# Fitting a minibinder to a cyanobacterial transcriptional regulator

How does a small protein cover a surface that is both oily and charged? Nonpolar side chains favor burial against a partner of matching shape, whereas charged groups give up their water at a price. That was the problem at this site on a transcriptional regulator from Cyanobacteriota, where helices and loops presented leucine, isoleucine and tryptophan alongside lysine and aspartate.

The target sequence, possibly a single domain of the protein, was: MKLTTKGHYSVKALLDLSLQPKYGPVSVKAIAKRQDIPAPYLEKLLIEMRRAGLVKSIRGSIGGYQLAREPAKISIGQILEAVGEKVTHLPLNSPEPTQAEDWVTLTLWQRLNQKLKEALYSITLADLYYDARSWQASLGEEANFIV

The starting binder, 73 residues long, was: MFDLLWMPVGNSLFLVLRVGDRARLYRWSASNLGTPEIYPVPEAVADELFDDDISDQEMAEVLQRHYREERAR

A model of the two together, with the target as the first chain:
Amino acid sequence: MKLTTKGHYSVKALLDLSLQPKYGPVSVKAIAKRQDIPAPYLEKLLIEMRRAGLVKSIRGSIGGYQLAREPAKISIGQILEAVGEKVTHLPLNSPEPTQAEDWVTLTLWQRLNQKLKEALYSITLADLYYDARSWQASLGEEANFIV
Amino acid sequence: MFDLLWMPVGNSLFLVLRVGDRARLYRWSASNLGTPEIYPVPEAVADELFDDDISDQEMAEVLQRHYREERAR
Repeated sequence: MKLTTKGHYSVKALLDLSLQPKYGPVSVKAIAKRQDIPAPYLEKLLIEMRRAGLVKSIRGSIGGYQLAREPAKISIGQILEAVGEKVTHLPLNSPEPTQAEDWVTLTLWQRLNQKLKEALYSITLADLYYDARSWQASLGEEANFIV
Repeated sequence: MFDLLWMPVGNSLFLVLRVGDRARLYRWSASNLGTPEIYPVPEAVADELFDDDISDQEMAEVLQRHYREERAR
């Protein structure tokens, strides 16, 4: 299962903000240009994330959007929920269970999908940022030792 | 570049995070969501996983194969 365009752009936008001094403020146009996201669509996503308390808007000529929380306090699950991205797909719309073994299998899948949701809520912007920085820093000097 | 996918496969919950040219496989046991196992994902495997045309069945097969290979090392 992959992010839709909506989920993908939302995480990229907040990751971009997490890389900025004091996590912003940064204009919608600047984020859109860096991340190759249509600016009107990005602003719709930022409005949804503002409503969820993930970003705040700053008025004025140097204004824009800024993270409302530390990156360690913003989970991927929270971002996806804020923009209405479906975080789990249940196989309940698959072929109707007709036997007891099918119901047991379906119950195990439902439990696993709940754990998947919990995992997405455990991964933060800070995890993404540090992972990206760690890999980039090690690429030229320490490529052999972590694997 | 930023890409993310996740998929339950058997007793595994897989998550693949790609940032730049690097990708990592996170794996949780479905029965215990504690600290994940983390493995590198080669660029060719990441490109296969993030191909727009990959099916869920193909993605699950690639994830499970890569996980088994990494565990065997």

All structures and effects on binding here were computed, and none was tested in an experiment. A script chose the edits, always in the binder, and each mutant was built on the best design so far and compared with it.

## The strands and their connecting loops

D21N came out ahead in the prediction and was carried forward. In its binder loop, D21 had made no lasting contact with the target, whereas N21 rested against target W135. Binder V19 also gained contact with target D131, while binder P8 lost target L112. Asparagine has nearly the shape of aspartate without the charge, so it was plausibly easier to seat beside an aromatic ring on a helix that also carried an acid.

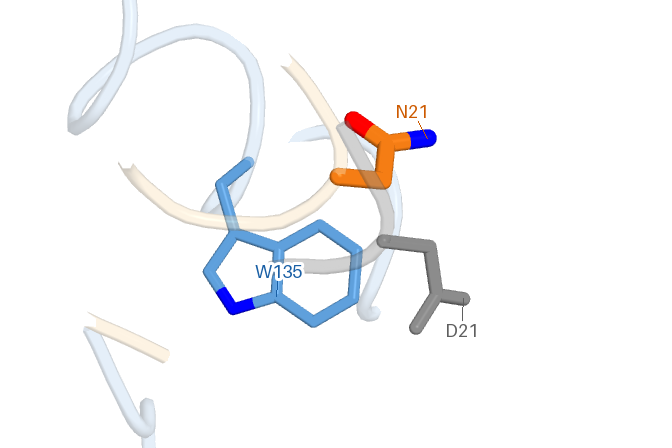
D21N is shown beside target W135, with the old side chain in gray, the new one in orange and the target in blue. Here and below, any dashes link polar atoms that lie close in one sampled model; the text counts only contacts that most of the models share.

With F2Y+L13A, the design fell far behind in the prediction. On the binder's first strand, F2 had nestled among target L3, H8, V11 and L128, and on the second, L13 had lain against target K115 and L116. The mutant could not be placed on the target with confidence. A hydroxyl in nonpolar surroundings could have been costly, as could the gap left by alanine, but the two effects were not separated.

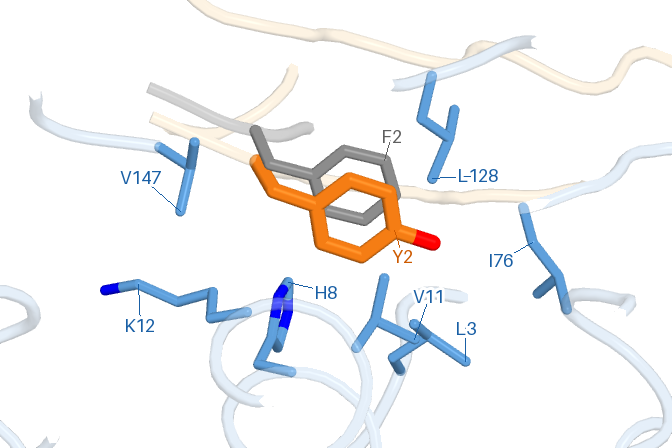
F2Y is shown among target L3, H8, V11, K12 and L128.

W6V came out behind the best design so far. The first-strand tryptophan had spread across target M1, K2, L3, V87 and L116 and formed a hydrogen bond to the backbone of V87. Valine kept the main-chain hydrogen bond to target M1 but packed only against L116, and binder F50 picked up target K2. The short, branched side chain probably filled too little of this space.

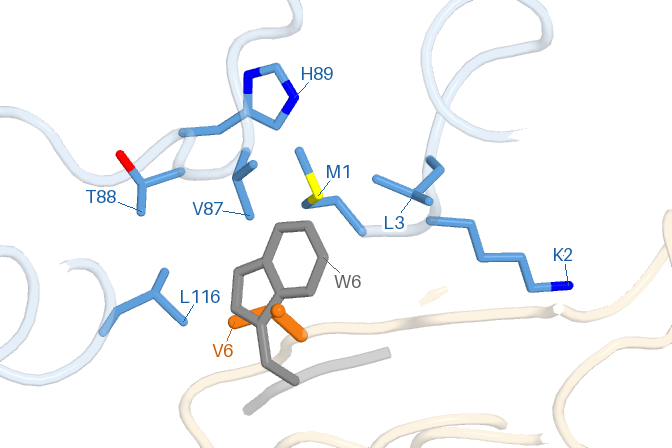
W6V is shown with target M1, K2, L3, V87 and L116.

The mutant L15K+A30E landed far behind. Binder L15, on the second strand, had only grazed target A119 and L120, and the loop residue A30 had lacked a steady partner. No reliable complex emerged after the edits. A lysine facing nonpolar residues was a plausible liability, although the new glutamate may also have contributed.

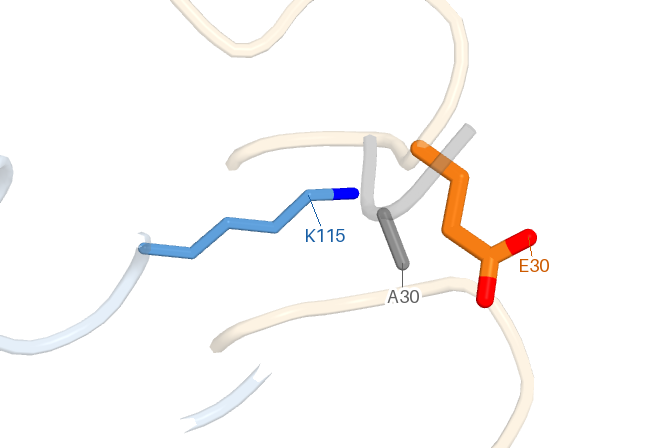
A30E is shown near target K115, with the mutant laid onto the earlier design's pose.

## Around the target's amino terminus

W6L+M59E came out ahead in the prediction and became the best design so far. Binder L6 gave up much of the tryptophan's reach, but it kept the main-chain bond to target M1 and settled against target L116 and L120. On the binder's second helix, M59 had merely brushed target K2, and E59 formed a salt bridge with it.

Elsewhere, binder P8 regained target L112 and binder W28 reached target I123. Binder F2 lost target L128, and hydrogen bonds from binder D3 and D51 to target H8 and K2, respectively, disappeared. Leucine among leucines and an acid beside a lysine both made chemical sense, but neither edit could take the credit alone.

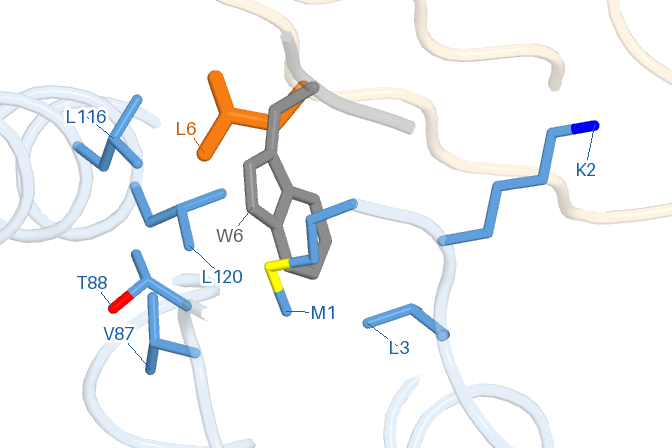
W6L is shown with target M1, V87, L116 and L120.

The prediction put L5V+N32G far behind. On the first strand, V5 lay against target K2 just as L5 had, and in the loop, G32 skimmed target K115 just as N32 had. The contacts did not explain the loss.

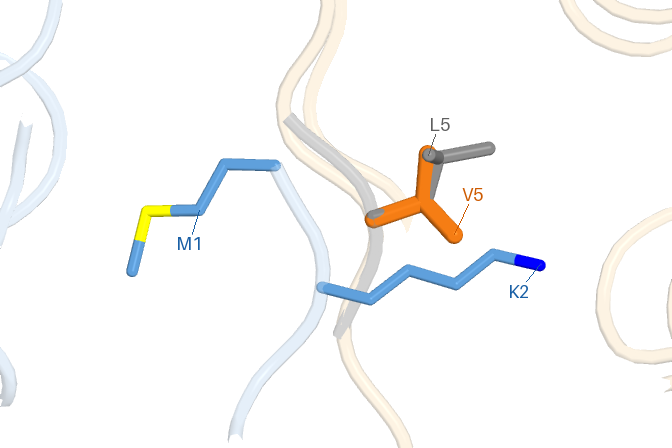
L5V is shown beside target M1 and K2.

L5E, made alone, also came out far behind. Glutamate kept leucine's contact with target K2 and added a hydrogen bond to the backbone of target M1. However, K2 lost its salt bridge with binder E59 and its hydrogen bond with the backbone of binder L49, and binder R22 stopped packing against target D131. An acid near a lysine might have looked attractive, but this one seemed to disturb the partners that the lysine already had.

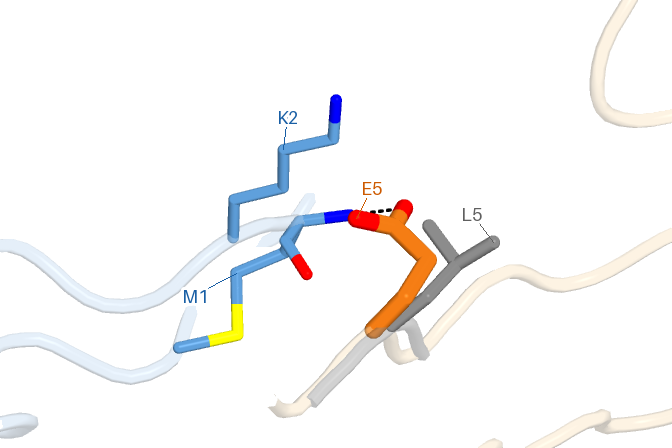
L5E is shown beside target M1 and K2.

## The target's helices and the binder's flanks

L17R left the design far behind in the prediction. From the second strand, L17 had made only light contact with target I123 and L128, yet with arginine there, no dependable binding arrangement was found. The likely difficulty was fitting a long, charged side chain against a nonpolar patch. Even a lightly touching position could evidently be selective about chemistry.

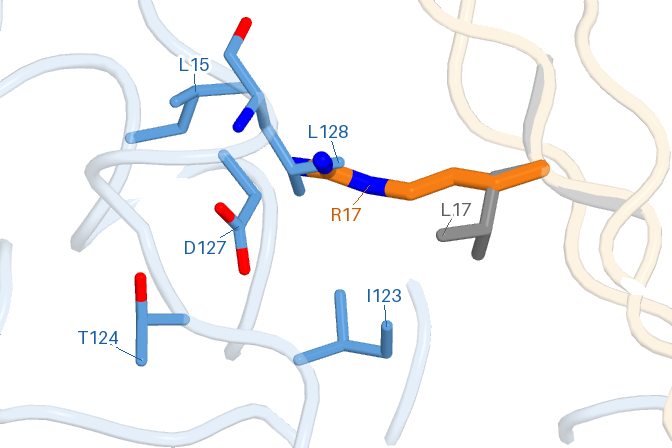
L17R is shown near target I123, D127 and L128, with the mutant laid onto the earlier design's pose.

R22E+L49I trailed the best design so far by a wide margin. On the third strand, R22 had formed a salt bridge with target D131, and in the first helix, the backbone of L49 had hydrogen-bonded to target K2. The mutant's position on the target was uncertain. Turning an attraction to D131 into a repulsion was one reasonable explanation, and unsettling the helix with a beta-branched isoleucine was another.

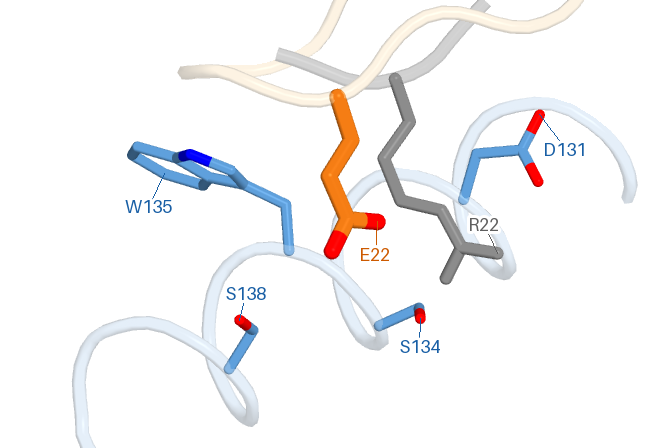
R22E is shown with target D131, S134, W135 and S138.

A30V+S31A moved ahead in the prediction, and both edits were kept. In this binder loop, V30 preserved the backbone hydrogen bond that A30 had made to target K115. Where S31 had hardly met that lysine, A31 offered it a backbone hydrogen bond too, and binder L33 gained contact with target A119. Since the bonds came from the main chain, the new side chains may have helped by shaping the loop, though their separate contributions remained unknown.

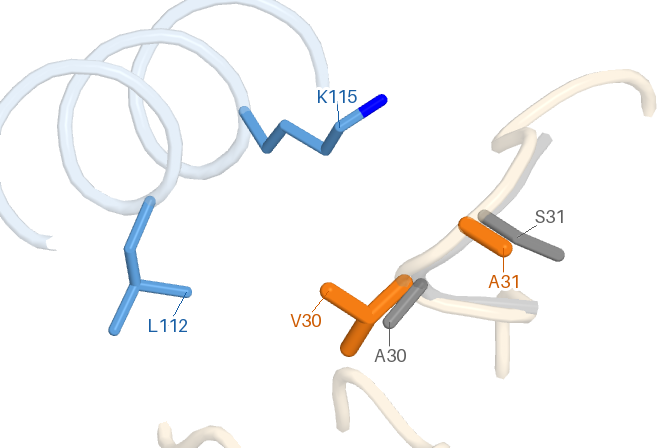
A30V+S31A is shown with target L112 and K115.

L33M+L49Y came out behind. Binder L33 had covered target K115, E118 and A119, but methionine retained only K115. Y49 lost the backbone bond to target K2 and scarcely touched it. Binder V30 gained packing against target K115, while binder W28 lost target I123. Poorer coverage of the helix, a looser hold on K2, or both could have been responsible.

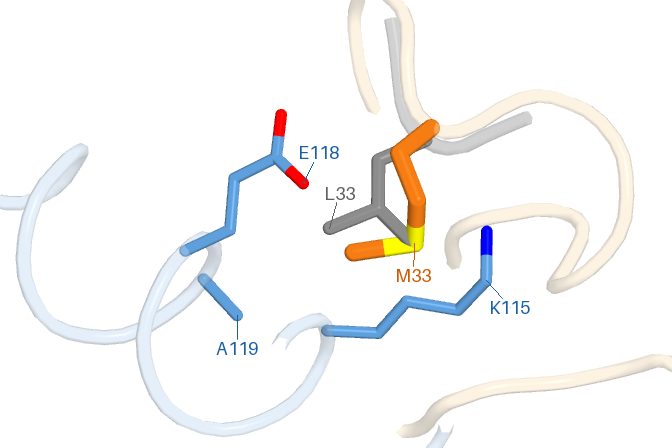
L33M is shown against target K115, E118 and A119.

## The first strand and the binder's helices

For F50E+E59Q, the predicted result lay far behind. F50, in the binder's first helix, had only brushed target K2, while E59 had held it in a salt bridge. The mutant yielded no trustworthy complex. Glutamine could not supply the charge for that bridge, and replacing phenylalanine with an acid might have disturbed the binder's own packing.

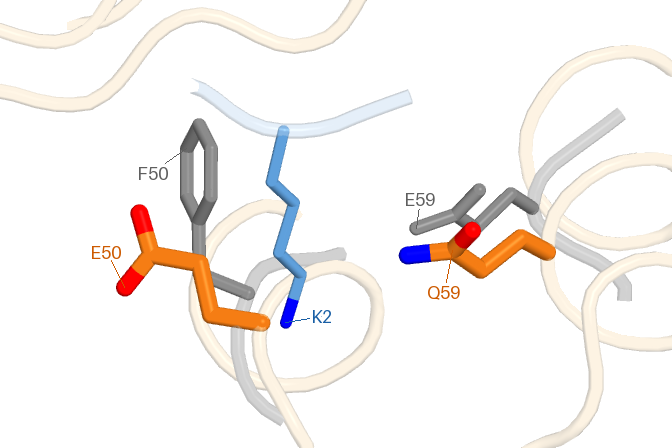
F50E+E59Q is shown around target K2.

F2Q+D51Y came out far behind as well. Binder F2 had fitted against target L3, V11 and K12, with its backbone bonded to target H8 and V147, whereas the loop residue D51 had made just a glancing contact with target K2. No convincing placement remained. A polar amide seemed a poor substitute for the phenyl ring, but the tyrosine could not be ruled out as a cause.

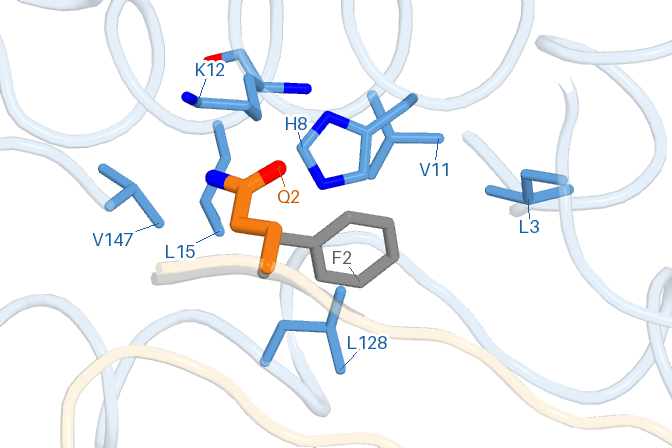
F2Q is shown among target L3, H8, V11, K12 and V147, with the mutant laid onto the earlier design's pose.

With F2V+L49W, the prediction again dropped far behind. V2 kept the backbone bond to target H8 and touched V11, K12 and V147, but it lost target L3 and the main-chain bond to V147. W49 gave up the backbone bond to target K2, while binder D51 gained one, and binder L33 lost target A119. Valine may have been too short for the pocket, although the bulky tryptophan complicated that reading.

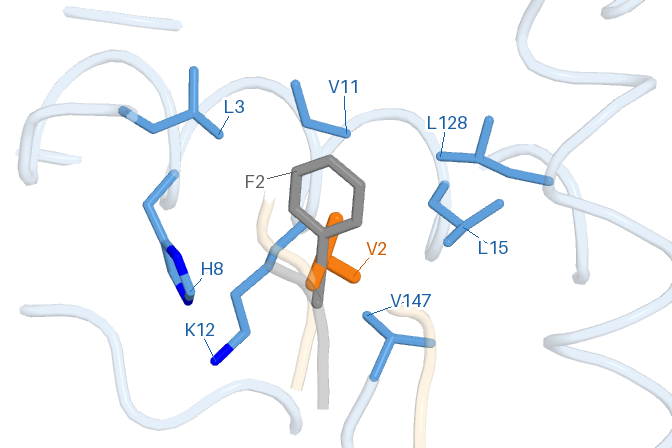
F2V is shown among target L3, H8, V11, K12 and V147.

L6Y+V30A fell far behind the best design so far. Like the original tryptophan, Y6 reached target V87 and hydrogen-bonded to its backbone. It kept target M1 and L116 but lacked leucine's contact with L120. A30 lost the bond to target K115 and only skimmed target R111 and L112.

The changes spread along the interface. Binder F2, L4 and L13 gained target H8, I76 and K115, respectively, while binder P8, W28 and L33 lost target L112, I123 and E118. This pattern suggested that the binder sat differently on the target, which either edit could have caused.

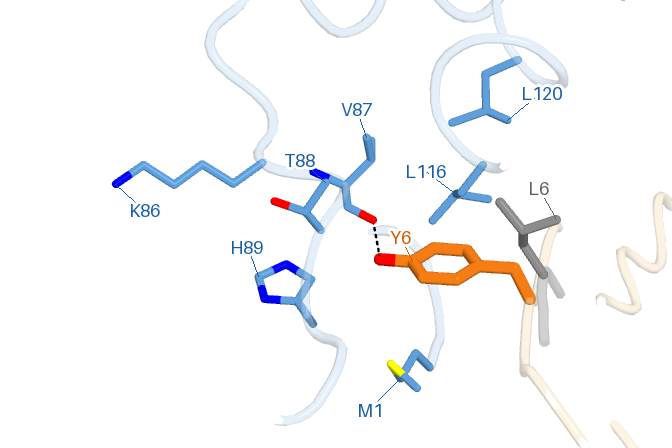
L6Y is shown with target M1, V87, L116 and L120.

## The loops and the charged edges

The mutant N21T+L33P came out far behind in the prediction. T21 still met target W135, as asparagine had. P33 kept target K115 but lost E118 and A119, and binder W28 parted from target I123. The lost contacts pointed toward proline, which is compact and constrains the backbone, though it was not tested alone.

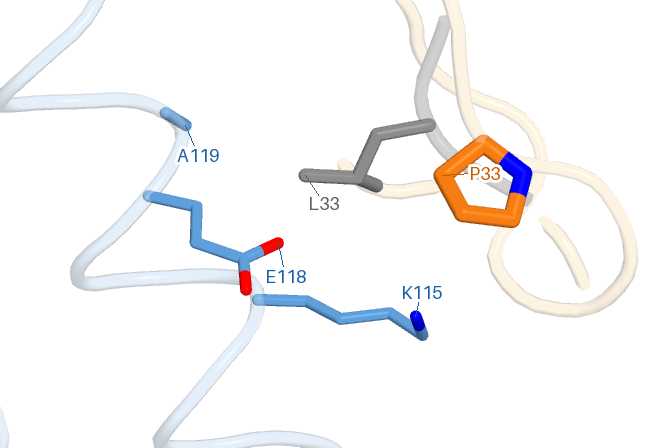
L33P is shown against target K115, E118 and A119.

L49D+F50A put the design far behind. In the binder's first helix, L49 had bonded to target K2 through its backbone, and F50 had touched it only lightly. The mutant had no well-defined place on the target. Because these large nonpolar side chains had done little at the interface directly, they may have served to support the binder's fold.

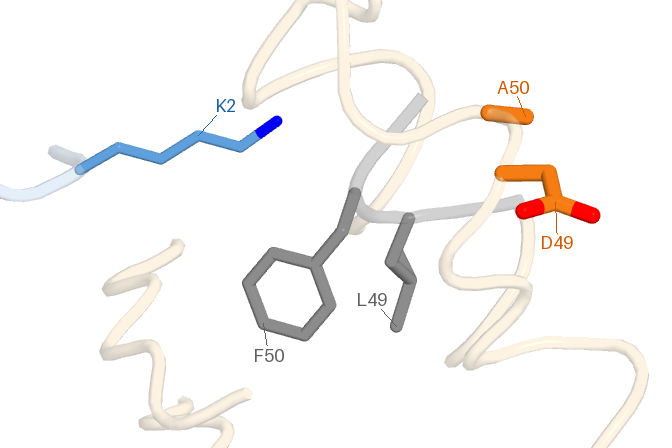
L49D+F50A is shown near target K2, with the mutant laid onto the earlier design's pose.

E59H came out about level in the prediction and was not carried forward. The salt bridge to target K2 gave way to a faint contact. Binder L49 lost its bond to K2, binder F2 lost target K12 and binder L33 lost target A119, while binder L17 gained target I76. The salt bridge therefore seemed dispensable here, a reason for caution in crediting it for earlier outcomes.

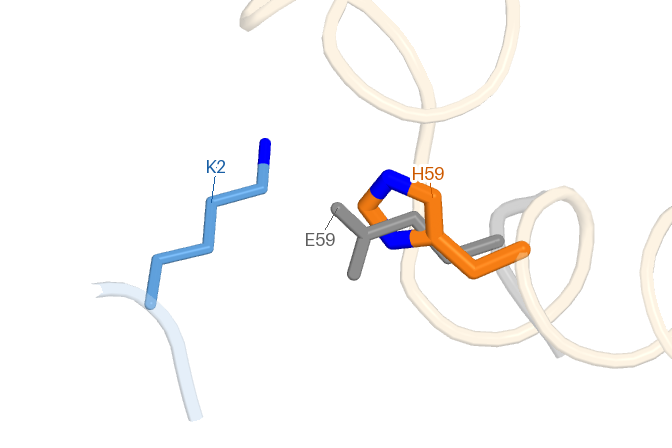
E59H is shown beside target K2.

L5V+R24L ended up far behind. Binder L5 had leaned on target K2, and R24, on the third strand, had formed a salt bridge with target D131. The modeled complex was too uncertain to read new contacts from. Leucine could not replace that charge pair, but L5V had also appeared in another mutant that fell far behind, so either edit might have mattered.

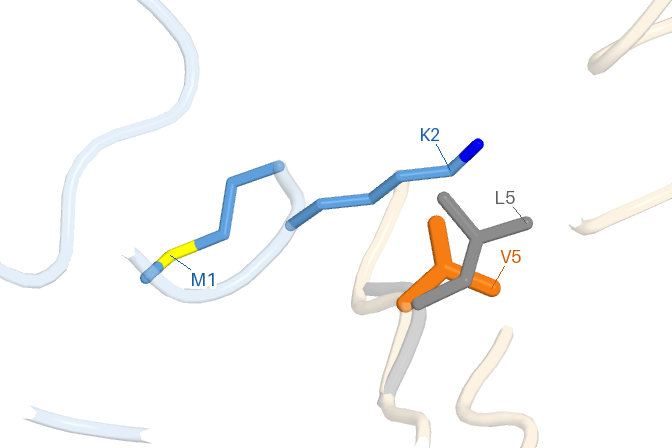
L5V is shown beside target M1 and K2, with the mutant laid onto the earlier design's pose.

## The interface as a whole

The best design overall carried W6L+D21N+A30V+S31A+M59E. It came out far ahead of the start in the prediction, with a confidently modeled interface.

Its sequence was: MFDLLLMPVGNSLFLVLRVGNRARLYRWSVANLGTPEIYPVPEAVADELFDDDISDQEEAEVLQRHYREERAR

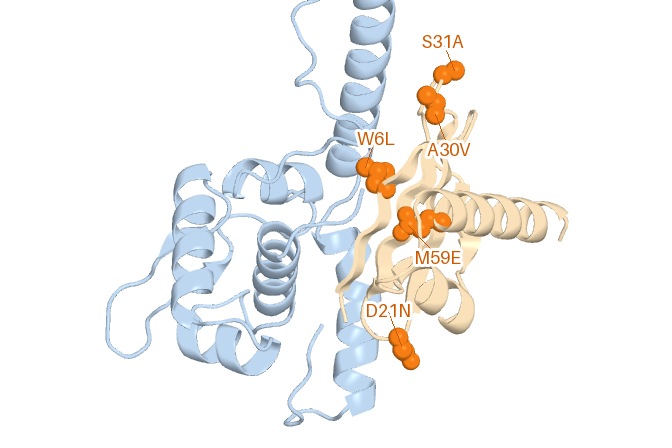
The whole complex is shown with the target in pale blue, the binder in pale orange and the side chains that differ from the start as orange spheres.

The predictions favored a nonpolar face on the binder's strands, held in register by main-chain hydrogen bonds to target M1, I146 and V147. Binder position 2 did best with phenylalanine against target L3, V11 and K12, although its alternatives always came with other edits. Leucine was preferred at binder position 5, beside target K2, and suited position 6, against target L116 and L120. Binder L13, L15, L17, V19 and W28 extended the nonpolar cover along the target's helices.

Around that face, the predictions favored a neutral N21 against target W135, and a loop whose V30 and A31 offered backbone bonds to target K115 while its L33 covered the adjoining helix. Binder R22 and R24 supplied positive charge for target D131. Near target K2, the favored design kept the nonpolar L49 and F50, and binder position 59 accepted either glutamate or histidine.

The clearest things to avoid, each tested alone, were an acid at binder position 5, a short valine at 6 and an arginine at 17. Paired edits also argued, less directly, against adding charge at binder position 15, removing the arginines that faced target D131, or replacing the leucines at binder positions 33 and 49.